Side-chain swaps in a nanobody designed against L-rhamnose mutarotase

Target, L-rhamnose mutarotase from Bacteroidota: MKRFCLTLDLKNDPELIKTYEHYHSRQAIWPEVIEGIKACGIYSMDIYRADTRLAMILEAQDDFELDAGFAKMSELPRQKEWAALMNRFQQKPPFAKPGEHWVPMQQIFELYGE

Starting nanobody (both chains numbered sequentially): QVQLVESGGGSVQPGGSLRLSCVVSGYTDLFFYMGWFRQVPGKGLEWVSGINTIFGTTYYADSVKGRFTISQDNAKNTVYLQMNSLKPEDTAMYYCAAGVSRTRDPEKMDYWGKGTQVTVSS

In silico complex, binder last:
């Protein structure tokens, strides 16, 4: 099992932030989003927010690679529509490199690692 | 493949009332704001009223406050505009629109109906 942590920002607009959270709620999340995540070998995905900063922690199968896995997901039903909708709420963090959206974070500590 | 269909237009005398409906079909989860715009021939679109369809917050142009009421019935995918105390200057083609942000700018709306005519005359 592999673990990844990624970060992204939201536009600083309270109504947009509230609406973004609504779309990730149990009653509003698109079934196609859930199905797409599972089809790409992702076992868990949690998203946390502090103010305008998001953190995503995902766990995936041993052969999962971020770039290839997300590229595969993007070709599944309604994923492009979901990405376009999410883009209305999201913005790149100030440290994102050209072409980055969700920015992978470096792990700097692991309690039980070797 | 979002479609908006307006109905309920017609002719009334000044002081009369009409109720416009906008029925939405297709992928209604692509937007969360709906608005009414109106157009007099030879003029641009004027924003009239809007509603956040998730939270129910309503907005009105000053020219219609107290006379018009926007509402929704999410079970029917329908937004309504109740127009009371109609004046001749309310005569226009009325358009329903949908999008992802509250705006009075018609260019920022993503989906449009074909309109329904309202005529207020003696």
């Amino acid at each position: 099992m592999k673990r990844f942590c990624l970060t992204l920002d939201l536009k600083n607009d309270p109504e947009l932030i509230k609406t973004y959270e609504h779309y990730h709620s149990r009653q509003a999340i698109w079934p196609e989003v859930i199905e797409g995540i599972k089809a790409c070998g992702i076992y868990s995905m949690d998203i946390y927010r502090a103010d305008t900063r998001l953190a995503m922690i995902l766990e995936a199968q041993d052969d999962f690679e971020l770039d290839a896995g997300f590229a595969k997901m993007s070709e599944l039903p309604r994923q492009k529509e979901w990405a376009a909708l999410m883009n209305r709420f999201q913005q790149k963090p100030p440290f994102a490199k050209p072409g980055e959206h969700w920015v992978p974070m470096q792990q700097i500590f692991e309690l039980y690692g070797e | 493949q979002v479609q908006l269909v307006e109905s309920g237009g017609g002719s009334v005398q000044p002081g009369g009332s009409l109720r416009l409906s906008c029925v939405v079909s297709g992928y209604t989860d692509l937007f969360f704001y709906m608005g009414w715009f109106r157009q007099v021939p030879g003029k641009g679109l004027e924003w009239v009223s809007g509603i956040n369809t998730i939270f129910g917050t309503t907005y009105y142009a000053d020219s219609v406050k107290g006379r018009f009421t926007i509402s929704q019935d999410n079970a029917k995918n329908t937004v309504y505009l109740q127009m009371n105390s109609l004046k001749p200057e309310d005569t226009a083609m009325y358009y329903c629109a949908a999008g992802v942000s509250r705006t009075r700018d018609p260019e920022k709306m993503d989906y449009w109906g074909k309109g329904t005519q309202v005529t207020v005359s003696s």

All structures and effects on binding described here were computed, not measured.

(1) Our calculations indicated that Leu30Ile+Asn52Lys disfavored complex formation. In the starting nanobody, Leu30 of CDR1 lay against target Trp30, and Asn52 of CDR2 hydrogen-bonded to target Glu15. Lysine could in principle pair with that glutamate, but the mutant could not be placed reliably, leaving the cause open.

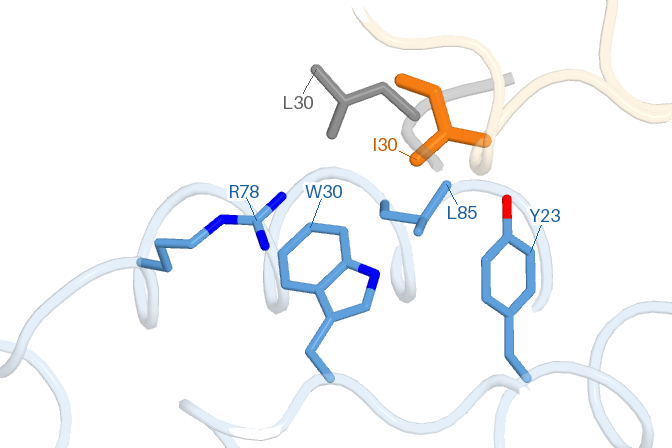
Leu30Ile near target Tyr23, Trp30, Arg78 and Leu85, with the old side chain gray, the new one orange and target residues blue. Dashes in these pictures mark polar contacts in a single prediction; the text counts only contacts that most of the models share.

(2) The Phe32Met+Ile54Leu mutant was predicted to bind worse than the incumbent, still the starting design. Phe32 had rested on target Leu16, Thr19 and Phe89, and Ile54 on target His22. No dependable binding mode emerged. Flexible methionine may have filled this largely hydrophobic patch less well than a ring.

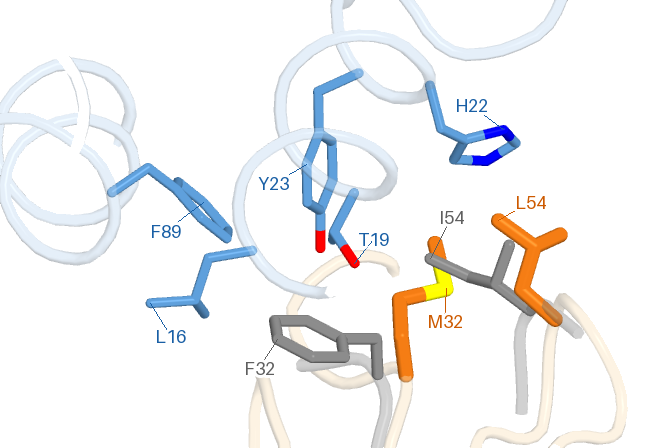
Phe32Met+Ile54Leu with target Leu16, Thr19, His22, Tyr23 and Phe89.

(3) Against the incumbent, Val100Ile+Ser101Leu lost on predicted affinity. In CDR3, Val100 had leaned on target Arg88, while Ser101 had no persistent partner. Both swaps added hydrophobic bulk, but the mutant's position was too uncertain to show how it was accommodated.

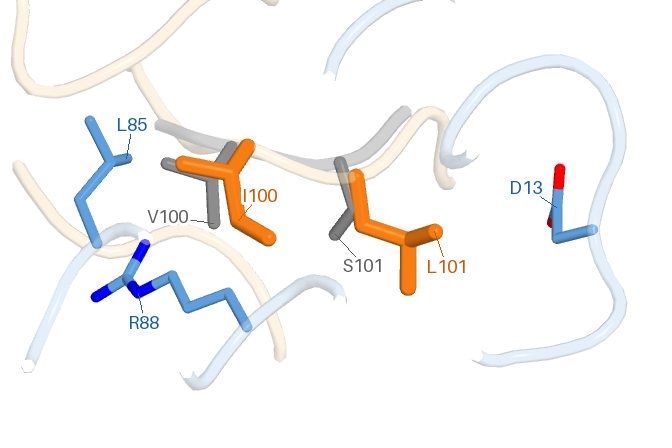
Val100Ile+Ser101Leu with target Asp13, Leu85 and Arg88.

(4) For Phe32Leu+Phe55Leu, predicted affinity was compromised. The swaps removed the ring on target Leu16, Thr19 and Phe89 and a second ring, in CDR2, on target Lys18. The modelled complex was unreliable, although a second setback on replacing Phe32 suggested that its ring mattered.

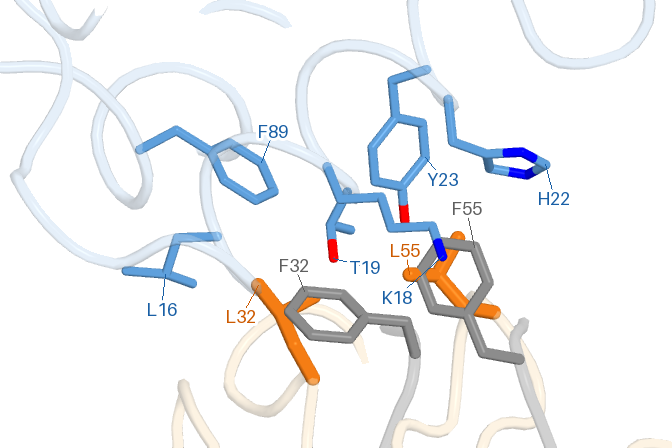
Phe32Leu+Phe55Leu with target Leu16, Lys18, Thr19, His22, Tyr23 and Phe89.

(5) Calculations indicated that Asn52Phe+Ile54Tyr disfavored association. Phenylalanine could not reproduce the hydrogen bond from Asn52 to target Glu15, and tyrosine was much larger than the isoleucine beside target His22. Lost polarity or crowding may have been responsible, but no trustworthy geometry was obtained.

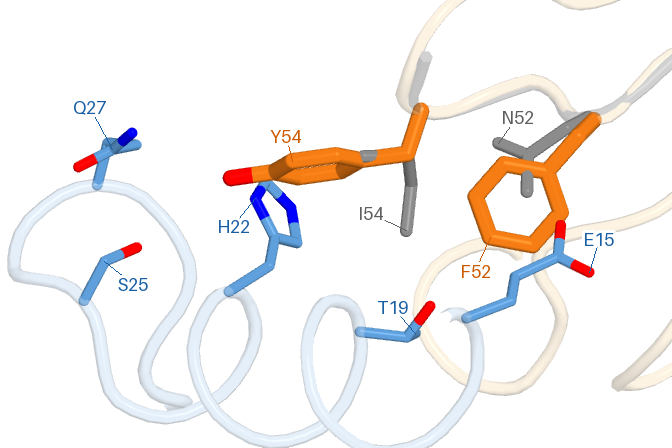
Asn52Phe+Ile54Tyr, overlaid on the earlier pose, with target Glu15, Thr19, His22, Ser25 and Gln27.

(6) The Asp29Phe+Ile54Val mutant was predicted to bind better and became the incumbent. Asp29 had formed a salt bridge with target Arg78 and hydrogen bonds with target Tyr23 and Trp30. Phe29 instead packed against target Trp30, Glu81 and Leu85, while the smaller Val54 touched target Thr19 as well as His22.

CDR1 also changed partners. Tyr27 left target Arg78, Leu30 traded target Trp30 for Ala84 and a backbone hydrogen bond to Arg88, and Phe32 reached target Leu85. Broader nonpolar packing apparently outweighed the lost polar bonds, though neither swap was tested alone.

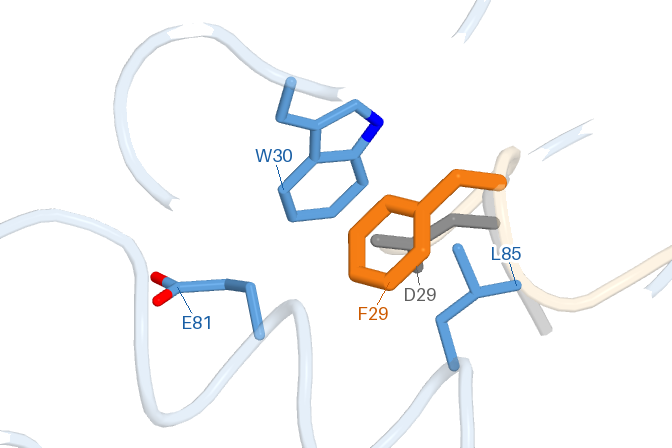
Asp29Phe, with the old binder overlaid on the new pose, beside target Trp30, Glu81 and Leu85.

(7) Phe31Leu+Asn52Asp lost heavily to the incumbent on predicted affinity. Phe31 had made no lasting target contact, and Asn52 by then only grazed target Glu15. The mutant had no reliable placement. Aspartate may have repelled the glutamate, or Phe31 may have supported the shape of CDR1.

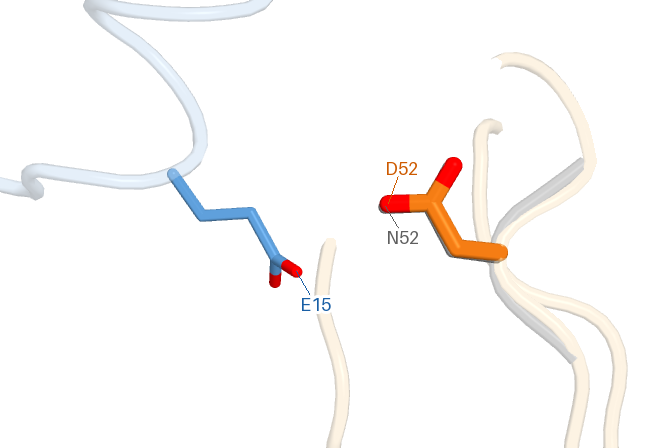
Asn52Asp, overlaid on the earlier pose, near target Glu15.

(8) With Ser101Tyr+Met109Tyr, predicted affinity improved, and both swaps were carried forward. Ser101 had been hydrogen-bonded to target Asp13 in the incumbent, whereas Tyr101 lay against target Asp13 and Leu16. The neighboring Arg102 gained a salt bridge to target Glu15. Neither residue at 109 steadily touched the target, so any contribution there was presumably indirect.

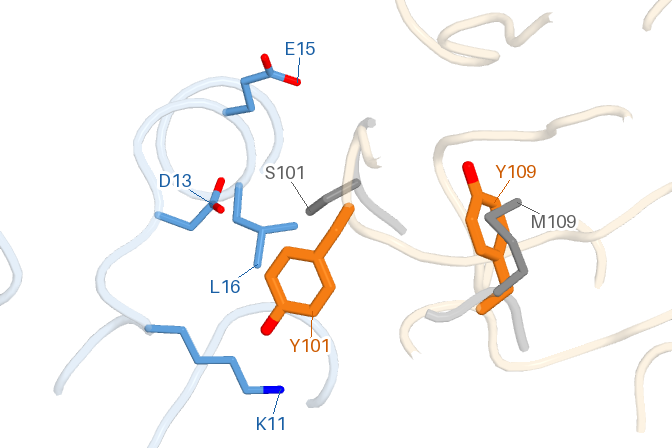
Ser101Tyr+Met109Tyr with target Lys11, Asp13, Glu15 and Leu16.

(9) Our calculations indicated that Phe29Asp+Tyr109Met strongly disfavored complex formation. Both swaps restored starting residues, and no credible binding mode remained. Because Tyr109 had no regular partner, the likelier cause was replacing the ring on target Trp30, Glu81 and Leu85 with a charge that Glu81 could repel.

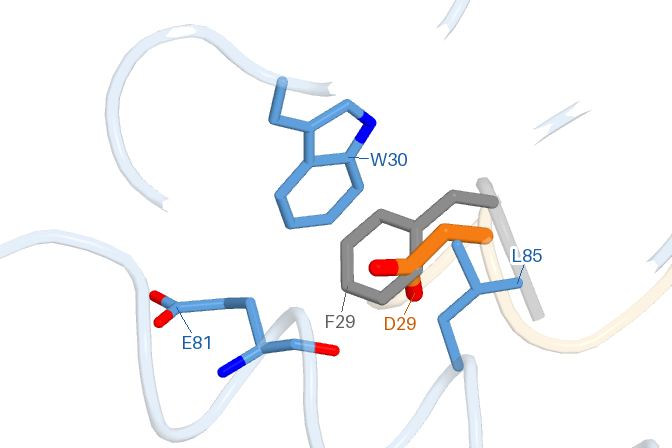
Phe29Asp, overlaid on the earlier pose, with target Trp30, Glu81 and Leu85.

(10) The Tyr101Leu+Arg102Pro mutant was predicted to bind worse than the incumbent. Leu101 kept the tyrosine's contacts with target Asp13 and Leu16, but Pro102 gave up the salt bridge and scarcely reached target Glu15. Val54 also lost target Thr19. The missing charge pair was a plausible cause, although proline could also have reshaped CDR3.

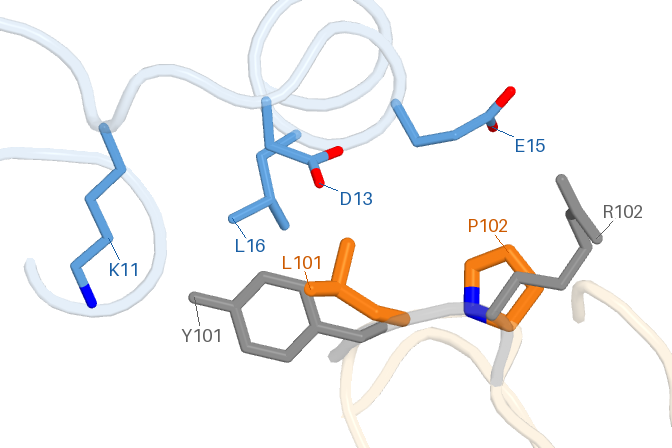
Tyr101Leu+Arg102Pro with target Lys11, Asp13, Glu15 and Leu16.

(11) Against the incumbent, Phe29Tyr+Tyr101Trp lost by a wide margin on predicted affinity. Tyr29 retained target Trp30 and Glu81 but not Leu85, and Leu30 stopped packing against target Arg88. Trp101 added target Lys11 to the tyrosine's partners. The extra hydroxyl or the larger ring may have fitted poorly despite that added contact.

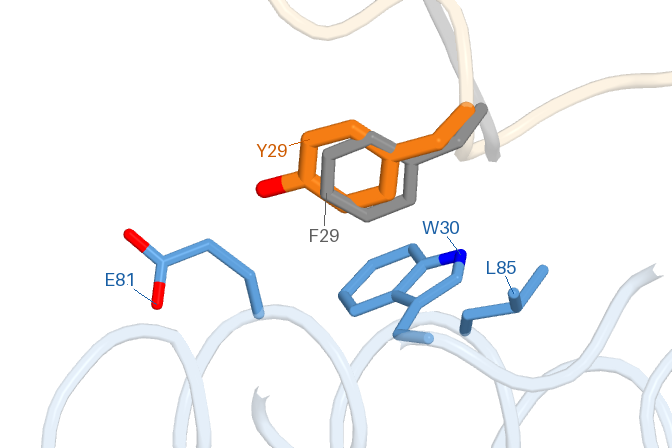
Phe29Tyr with target Trp30, Glu81 and Leu85.

(12) For Phe55Val+Arg102Lys, predicted affinity was severely compromised. Val55 touched target Lys18, Thr19 and His22, as Phe55 had in the incumbent. Lys102 stayed against target Glu15 but, despite its charge, formed no salt bridge.

Asn52 gained hydrogen bonds to target Glu15 and Thr19, and the Val54 backbone gained one to target His22. Meanwhile, Phe29 lost target Leu85, and Leu30 and Phe32 lost packing on target Arg88. Arginine's broad guanidinium group may have suited Glu15 better than lysine's amine.

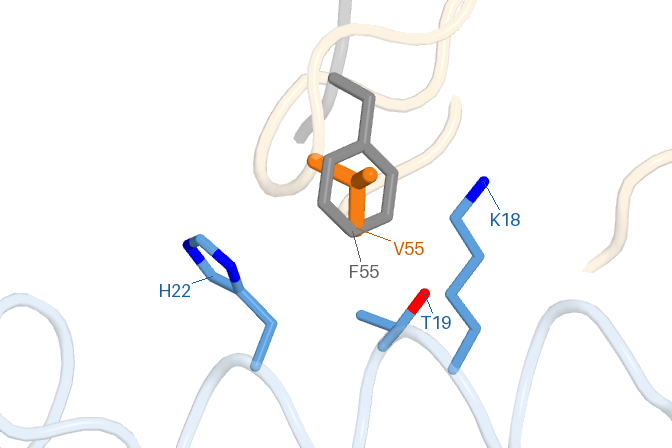
Phe55Val with target Lys18, Thr19 and His22.

(13) Calculations indicated that Phe29Leu+Tyr111Gln strongly disfavored association. Leu29 kept only target Trp30, losing Glu81 and Leu85, although Leu30 picked up the latter. Position 111 had no stable target contact before or after. Leucine seemed to cover this site less fully than phenylalanine, but an indirect effect of Gln111 remained possible.

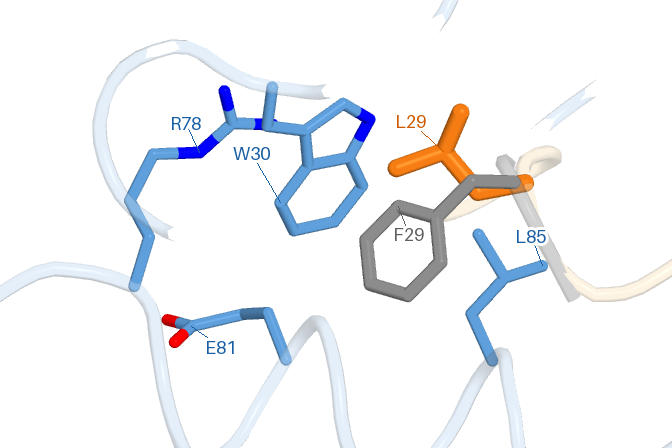
Phe29Leu with target Trp30, Arg78, Glu81 and Leu85.

(14) The Phe55Leu+Asp110Glu mutant was predicted to bind better and replaced the incumbent. Leu55 preserved the contacts with target Lys18, Thr19 and His22, and the longer Glu110 preserved the salt bridge to target Arg88. Asn52 gained hydrogen bonds to target Glu15 and Thr19, and Val54 reached target Tyr23. Phe29 lost target Leu85, while Leu30 and Phe32 lost packing on target Arg88.

Mutant 12 had shown most of these shifts, so they alone did not explain the gain, and keeping Arg102 may have mattered. Phe55Leu had also appeared in mutant 4, which suggested that the earlier loss came from Phe32Leu or the different background.

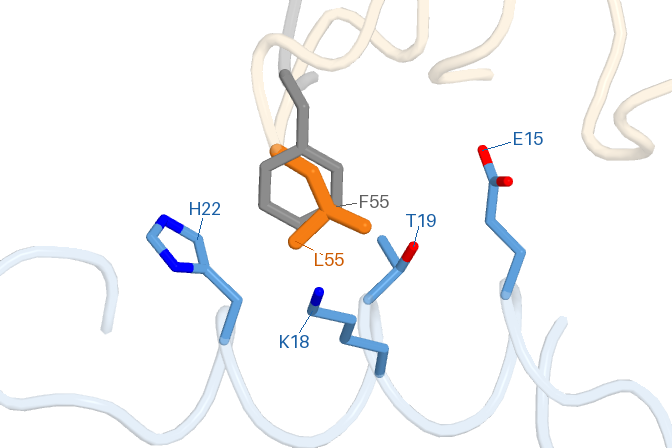
Phe55Leu with target Glu15, Lys18, Thr19 and His22.

(15) Leu55Ile+Glu110Pro fell far behind the incumbent on predicted affinity. Ile55 kept the same partners as leucine, but Pro110 abandoned the salt bridge to target Arg88. The Leu30 backbone bond to that arginine also disappeared, as did packing of Phe32 on target Leu85 and Arg102 on target Glu15. New hydrogen bonds from Tyr101 to target Lys11 and the Arg88 backbone did not compensate. Losing the acid, or constraining CDR3 with proline, may have loosened the interface.

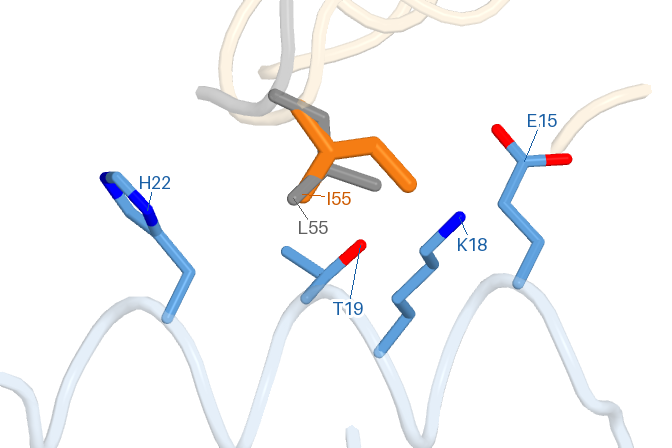
Leu55Ile with target Glu15, Lys18, Thr19 and His22.

(16) With Phe29Arg+Val54Thr, predicted affinity was compromised. Arg29 left target Trp30 and Glu81, formed no salt bridge and only brushed target Leu85, which Phe32 no longer touched. Thr54 kept valine's contacts and added a hydrogen bond to target Tyr23. The loss of the ring at 29 therefore seemed the likelier cause.

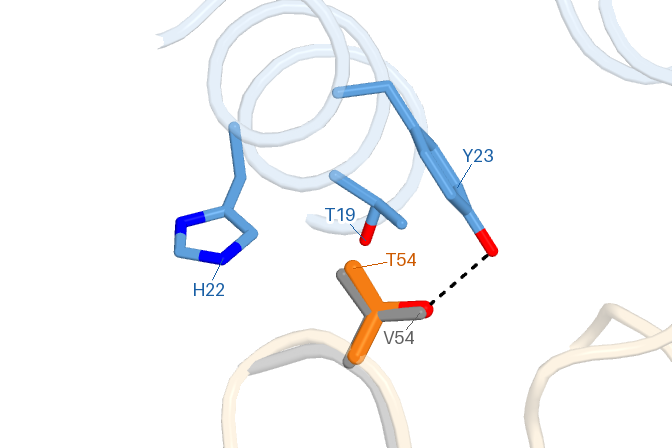
Val54Thr with target Thr19, His22 and Tyr23.

The best design was mutant 14, carrying Asp29Phe+Ile54Val+Phe55Leu+Ser101Tyr+Met109Tyr+Asp110Glu. It was predicted to bind far better than the starting nanobody, with moderate confidence in the modelled interface.

Final nanobody: QVQLVESGGGSVQPGGSLRLSCVVSGYTFLFFYMGWFRQVPGKGLEWVSGINTVLGTTYYADSVKGRFTISQDNAKNTVYLQMNSLKPEDTAMYYCAAGVYRTRDPEKYEYWGKGTQVTVSS

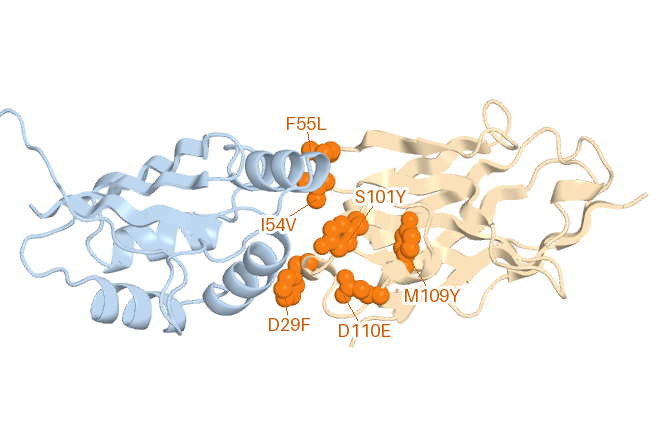
The final complex, with the target pale blue, the nanobody pale orange and side chains differing from the start as orange spheres.

Because every mutant paired two swaps, preferences at single positions remained inferences. On this mostly helical site, the predictions favored phenylalanine at binder position 29, against target Trp30 and Glu81, and at 32, against target Leu16, Thr19, Leu85 and Phe89. Between them, Leu30 contacted target Ala84 and Arg88. In CDR2, they favored modest aliphatic side chains, Val54 and Leu55, along target Lys18, Thr19, His22 and Tyr23. In CDR3, they favored Tyr101 on target Leu16.

Two charged target residues anchored the polar contacts. Glu15 took a salt bridge from Arg102 and hydrogen bonds from Asn52 and Tyr59, while Arg88 paired with an acid at binder position 110 and packed against Val100. The predictions argued against replacing either phenylalanine, putting a charged or aromatic residue at 52, or giving up either salt bridge, even when new hydrogen bonds appeared elsewhere.